Q: The target is a DUF4844 domain-containing protein from Pseudomonas: MADKNTMLNAFLTRIEHLEGDDECLEPIKPALTALSNDILSHTDTPDTAFLLSRFEHCMHEINAFEDSIETVERESILEFLYALGDAVGLPSDDDYLEAWRGDW

The starting binder is a nanobody, numbered sequentially: QVQLVESGGGVVQPGRSLRLSCAASGSIGLLANMGWYRQAPGKQRELVASIAIFLDSINYADSVKGRFTISRDNSKNTMYLQMNSLKPEDTAVYYCYAEFMEDPESPNFTLKTYWGQGTQVTVSS

Backbone model:
């Protein structure tokens, strides 16, 4: 429990320090925050399918802002998402986010 | 610094069992993940079994499900891989790993993976 809160707070803090244009990132941060809470506040033992479904939902939310995302924001967002997945045991070498990433 | 030392490898006949151990020394940051990879000659390293500490979940490669069991003993900082019904295709060097979130109170935290030096498992008649 305490370790879960420490990890959640670490990711929530990183969201506020993402590199990139604030006008692009501010509307995207709620999706990252929701994902972090969904998977790091979970009290049960979620399986991989549950975790992937949460990442899929998050990616679809971000896709709505694809027109404003440029290289710096794309790298910041993807680095955050893969780090979060890695911390919860998702296979980082599968590039699983690419299946859902829009034109960004 | 964290050091991981594997033991328990060896040469066995098909159908037999081995138990690998991974002892950790040192402690840094918040333990996030731990588990086992293996690498057969000429192949890329592949995940065998993992524990996501934070979610208390266990994942296995399809090729070992039902035959291998990962476990850990927190009091001894030791992780185990029980390998039953071993097959020739299980022949590989087995590596334990542990991933820590270092400096978790900082926005500049890092996730860092430590690897053991490997233990050989050979399954042959």
């Amino acid at each position: 429990m305490a370790d879960k809160n420490t990890m959640l707070n670490a990711f929530l803090t990183r969201i506020e320090h993402l590199e990139g244009d604030d006008e692009c990132l501010e509307p995207i941060k709620p999706a990252l925050t929701a994902l972090s809470n969904d998977i790091l506040s979970h009290t049960d033992t979620p399986d991989t399918a549950f975790l992937l479904s949460r990442f899929e939902h998050c990616m679809h939310e971000i896709n709505a802002f694809e027109d404003s995302i440029e290289t710096v924001e794309r790298e910041s967002i993807l680095e955050f998402l893969y780090a979060l997945g890695d911390a919860v045991g998702l296979p980082s070498d599968d590039d699983y986010l690419e299946a859902w990433r829009g034109d960004w | 610094q964290v050091q991981l030392v594997e033991s328990g490898g060896g040469v066995v006949q098909p159908g037999r069992s081995l138990r690998l151990s991974c002892a950790a020394s040192g402690s840094i940051g918040l333990l996030a993940n731990m588990g086992w990879y293996r690498q057969a000659p000429g192949k890329q390293r592949e995940l065998v079994a993992s524990i996501a500490i934070f979610l208390d979940s266990i994942n296995y490669a399809d090729s070992v499900k039902g035959r291998f069991t990962i476990s850990r003993d927190n009091s001894k900082n030791t992780m185990y891989l029980q390998m039953n019904s071993l097959k020739p295709e299980d022949t590989a060097v087995y590596y334990c790993y542990a991933e820590f979130m270092e400096d978790p109170e900082s926005p500049n935290f890092t996730l860092k993976t430590y690897w053991g030096q490997g233990t050989q498992v050979t399954v042959s008649s």

A: All structures and outcomes here are computed predictions, not laboratory measurements.

Q: What does the binder mutation L30V do?

A: It ranks about the same, so the starting design remains the running best. In CDR1, the shorter valine still reaches target D3, T6 and M7, as leucine does.

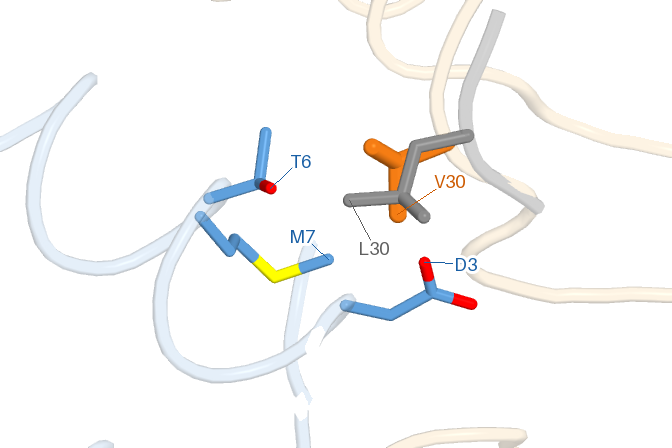
L30V beside target D3, T6 and M7, with the old side chain gray, the new one orange and target residues blue. In every panel, a dashed line is a polar contact in that particular model; only those that persist from model to model count as bonds in the text.

Q: And L55F/F109Y?

A: That is a predicted loss, and the binder shifts. In CDR2, F55 leaves target L51 and spreads toward H42, D44 and T45. In CDR3, Y109 keeps target R14 but loses its backbone hydrogen bond there, along with the packing against A10 and F11. Either larger side chain could be displacing the binder.

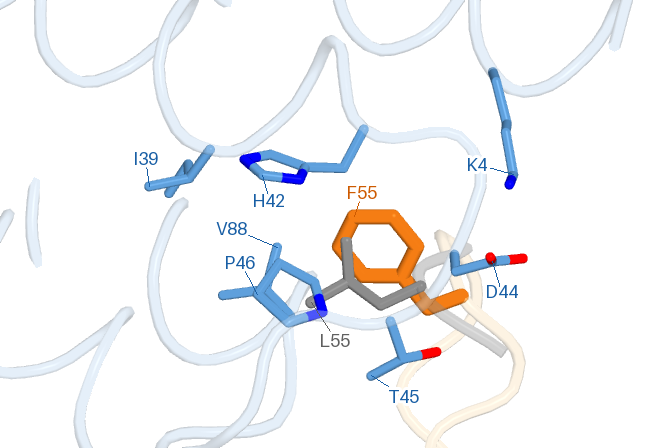
L55F near target H42, T45, P46 and V88.

Q: What about F109E alone?

A: It is predicted to bind far worse, with no reliable placement on the target. F109 rests against target A10, F11 and R14. A negative charge might seem to suit the arginine, but this patch apparently needs a large nonpolar surface.

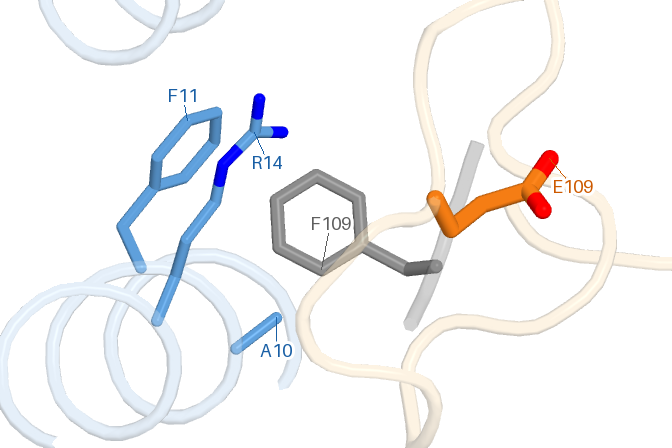
F109E beside target A10, F11 and R14.

Q: How does N33R/E99Y/P104Y fare?

A: It ranks lower. In CDR1, N33 hydrogen-bonds to the target backbone at D86, A87 and G89, whereas arginine keeps only the bond to D86. In CDR3, Y99 lies against target D86, and Y104 meets target T6 as proline does. The lost bonds may matter, but no mutation is isolated.

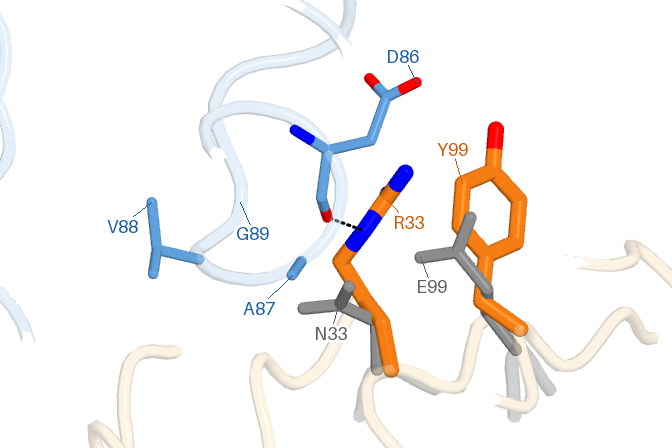
N33R/E99Y near target D86, A87 and G89.

Q: What happens with N33V/L55P/P107W?

A: A large predicted loss, with no dependable pose to interpret. Valine cannot make N33's side-chain hydrogen bonds, proline may distort CDR2, and tryptophan adds bulk where CDR3's P107 meets target T13 and H17. Any of these could contribute.

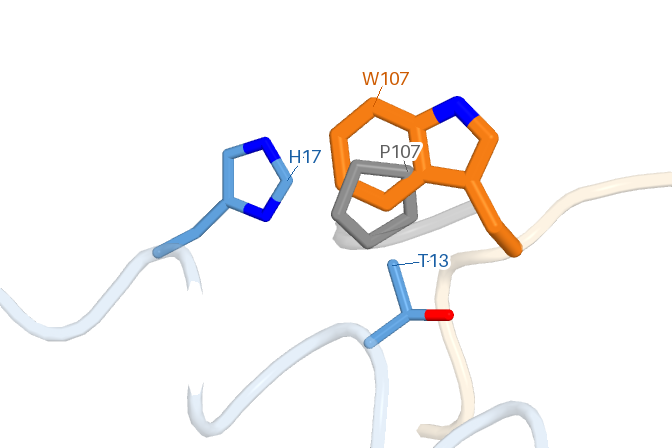
P107W, laid onto the earlier design's pose, beside target T13 and H17.

Q: And F109W?

A: This candidate is predicted to bind better and becomes the running best. Tryptophan preserves the packing against target A10, F11 and R14 and the backbone hydrogen bond to R14. It also adds a hydrogen bond to A10's backbone. Its indole probably suits the site by combining a broad aromatic face with an NH donor that phenylalanine lacks.

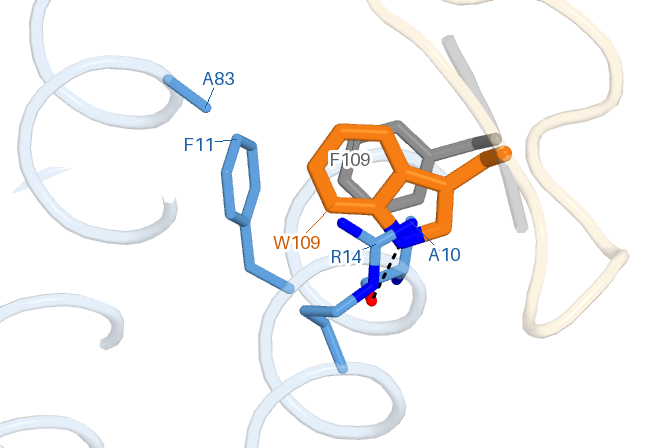
F109W among target A10, F11, R14 and A83.

Q: What does adding L30V/F54L/E99L do?

A: It ranks higher, and all three mutations carry forward. E99 puts a negative charge near target D86, and leucine replaces that likely repulsion with packing. L54 in CDR2 retains target D3, K4 and M7, V30 lets go of target T6, and binder A32 now meets target M7 and A87. Charge relief is a plausible explanation, though the credit belongs to the set.

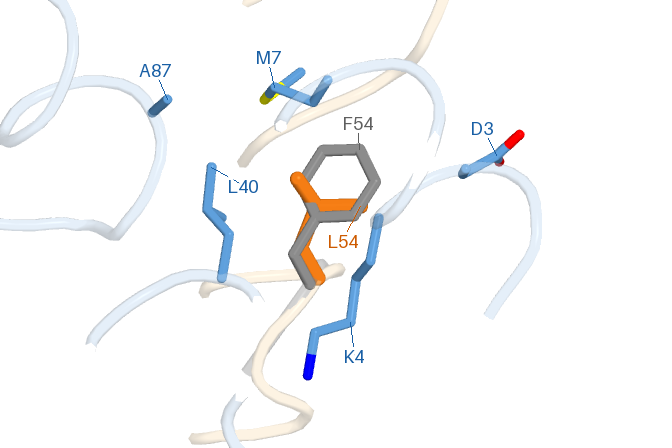
F54L beside target D3, K4 and M7.

Q: How about L54F/L55T/M101I?

A: It is predicted to bind worse. L55 fits against target P46, L51 and V88, while the smaller, polar threonine reaches only P46. In CDR3, M101 spans target M7, A10 and F11, while branched isoleucine reaches only M7. F54's new contact with target L40 apparently cannot offset the thinner hydrophobic packing.

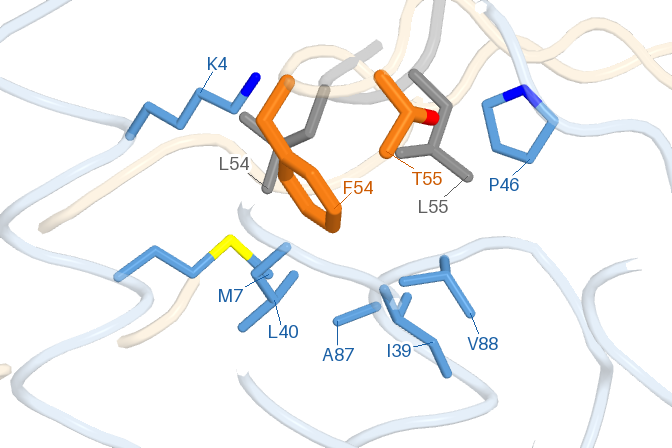
L54F/L55T near target K4, M7, L40, P46 and V88.

Q: What does the reversal W109F show?

A: A predicted loss. Phenylalanine covers the same target residues but lacks the hydrogen bond to A10, which supports a role for that bond.

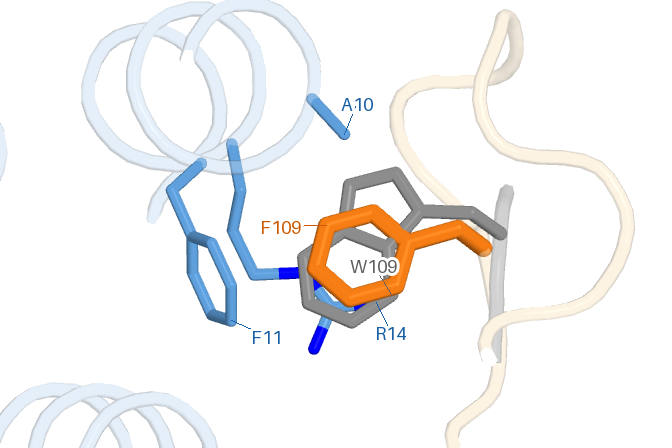
W109F beside target A10, F11 and R14.

Q: And N108D/W109F?

A: This also ranks lower. CDR3 position 108 only grazes target R14 with either residue, so the added charge seems to offer little, while the bond to target A10 disappears again.

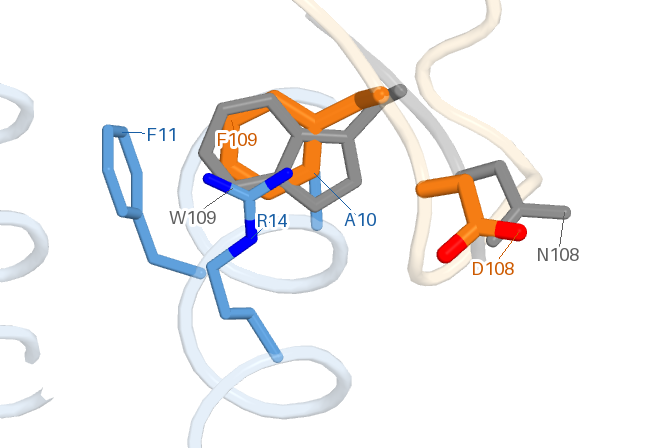
N108D/W109F near target A10, F11 and R14.

Q: Where does N59E/W109M rank?

A: Far lower. Methionine still touches target F11 and R14, but loses A10 and both of W109's hydrogen bonds. Position 59 in CDR2 merely brushes target T48 before and after. The missing indole is the likelier cause, suggesting that hydrophobicity alone is insufficient at 109.

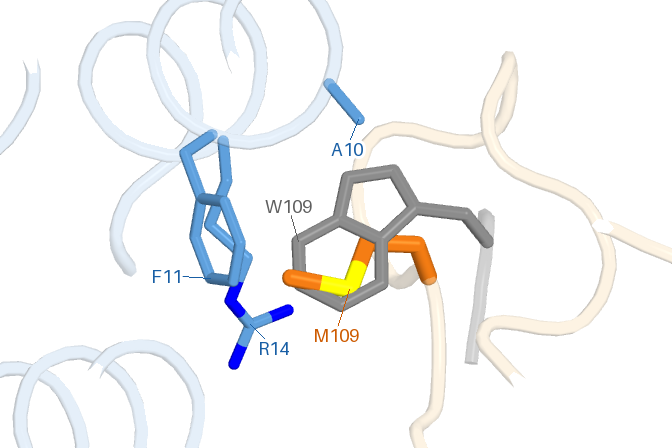
W109M beside target A10, F11 and R14.

Q: What about V30I/L55D/L111D?

A: It is predicted to bind far worse, and its placement is uncertain. Aspartates replace L55, which faces target P46, L51 and V88, and CDR3's L111, which faces target A83. Burying charges against these nonpolar residues is probably costlier than the conservative V30I.

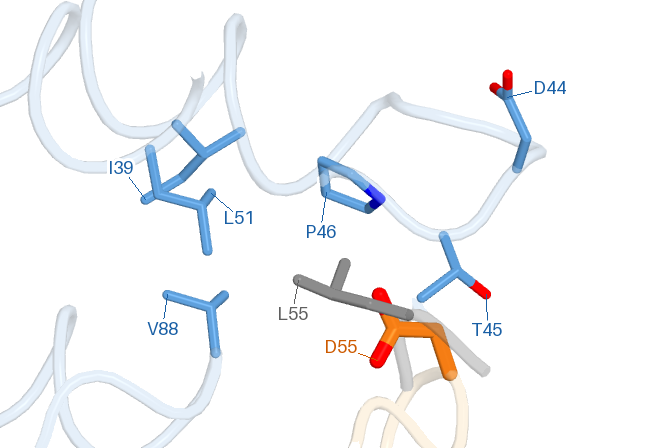
L55D near target P46, L51 and V88.

Q: How does S57I/P104L compare?

A: It gives a predicted loss. I57 in CDR2 settles against target P46, but L104 only skims target T6, where proline sits snugly. Binder V30 and A32 also lose target M7. Proline's rigidity may help shape CDR3, though the two mutations cannot be separated.

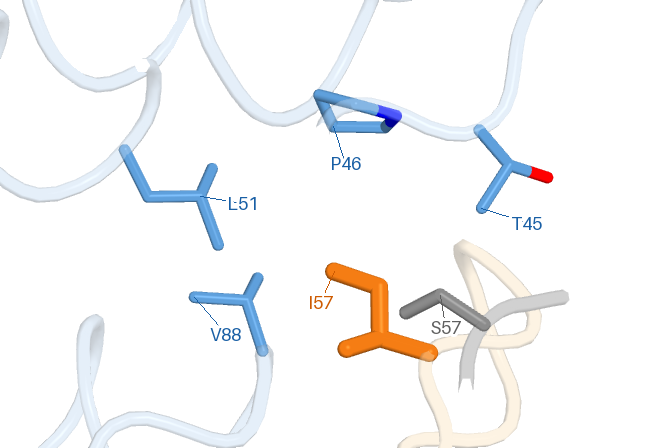
S57I beside target T45 and P46.

Q: And L99N/D103N/W109F?

A: The predicted loss is large. F109 gives up the bond to target A10, and N99 makes only glancing contact with target D86 and A87. CDR3 position 103 has no lasting contact either way. The drop exceeds that of W109F alone, so the other mutations probably contribute, perhaps through looser packing at 99.

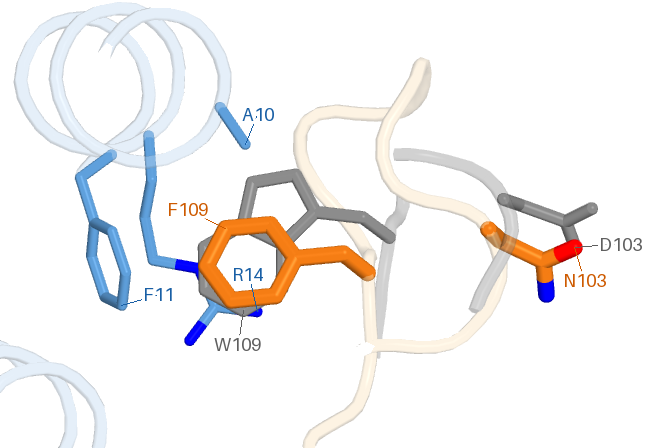
D103N/W109F with target A10, F11 and R14.

Q: What does L55I/E105Q change?

A: Predicted binding is essentially unchanged, and the running best stays. Isoleucine keeps leucine's contacts with target P46, L51 and V88, consistent with their similar size and chemistry. CDR3 position 105 remains on the fringe of target T6.

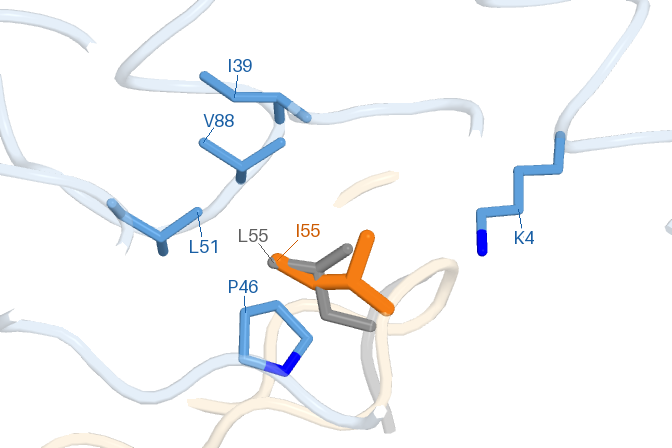
L55I among target P46, L51 and V88.

Q: How about D103G/W109F?

A: It ranks lower. Glycine, like aspartate, makes no persistent target contact, and F109 again lacks the bond to target A10. Binder P107 regains target T13 and H17, apparently without compensating.

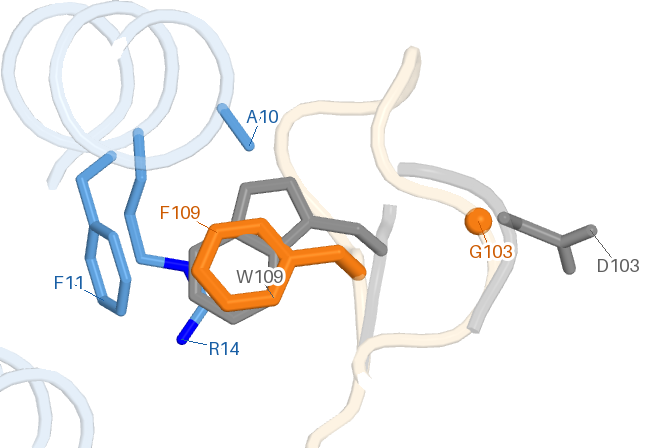
D103G/W109F with target A10, F11 and R14.

Q: And I53V/L54V?

A: This is a predicted gain and becomes the running best. In CDR2, position 53 has no stable target contact with either residue, while V54 keeps target K4 and M7 and drops D3. The contacts do not explain the improvement.

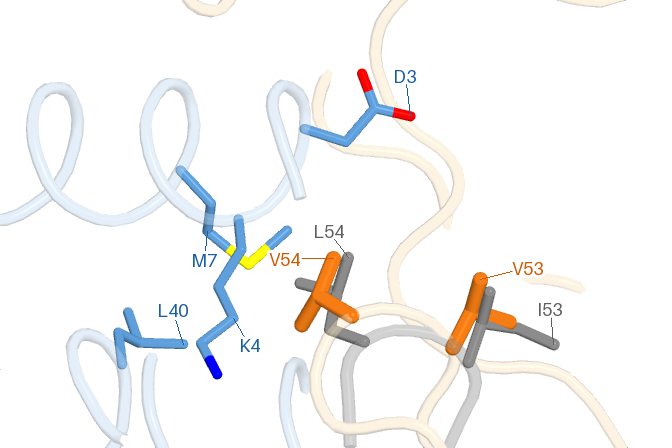
I53V/L54V near target D3, K4, M7 and L40.

Q: What happens with M101W/W109E?

A: It ranks far lower, and no convincing pose emerges. Tryptophan may crowd the space that M101 fills against target M7, A10 and F11. Glutamate replaces the neighboring aromatic contact with a charge, echoing F109E.

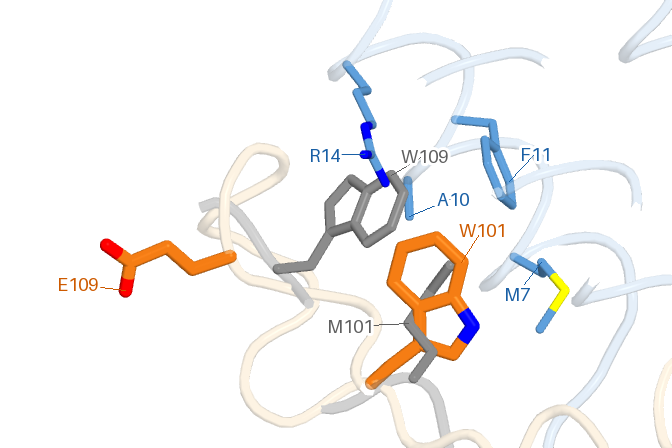
M101W/W109E beside target M7, A10, F11 and R14.

Q: Which design is best overall?

A: The one carrying L30V/I53V/F54V/E99L/F109W, which has a confidently modelled interface and is predicted to bind far better than the start: QVQLVESGGGVVQPGRSLRLSCAASGSIGVLANMGWYRQAPGKQRELVASIAVVLDSINYADSVKGRFTISRDNSKNTMYLQMNSLKPEDTAVYYCYALFMEDPESPNWTLKTYWGQGTQVTVSS

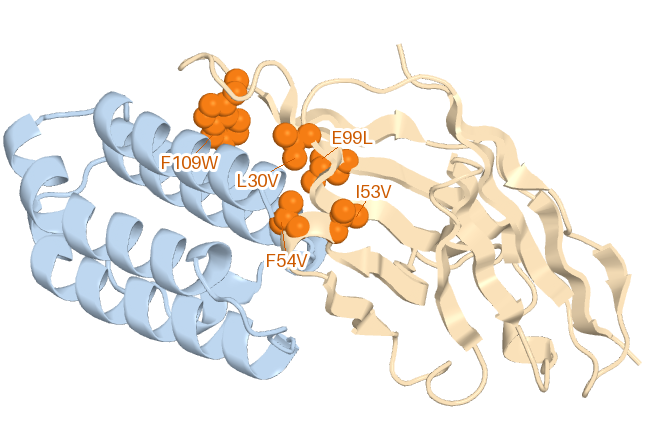
The final complex, with the target pale blue, the binder pale orange and side chains that differ from the start as orange spheres.

Q: What does this target want from a binder?

A: The predictions favor nonpolar packing secured by hydrogen bonds to the target's backbone. The clearest preference is tryptophan at binder position 109, covering target A10, F11 and R14 and bonding to A10.

The other preferences are less certain because they rest on combined mutations. They point to a flexible methionine at 101 across target M7, A10 and F11, leucine or isoleucine at 55 against target P46, L51 and V88, and a compact valine at 54 beside target K4 and M7. Near target D86, they favor N33 for hydrogen bonding and leucine at 99, with binder P104 and L111 retained against target T6 and A83.

They disfavor acidic side chains on the nonpolar patches at 55, 109 and 111 or facing target D86, and any loss of the aromatic ring at 109.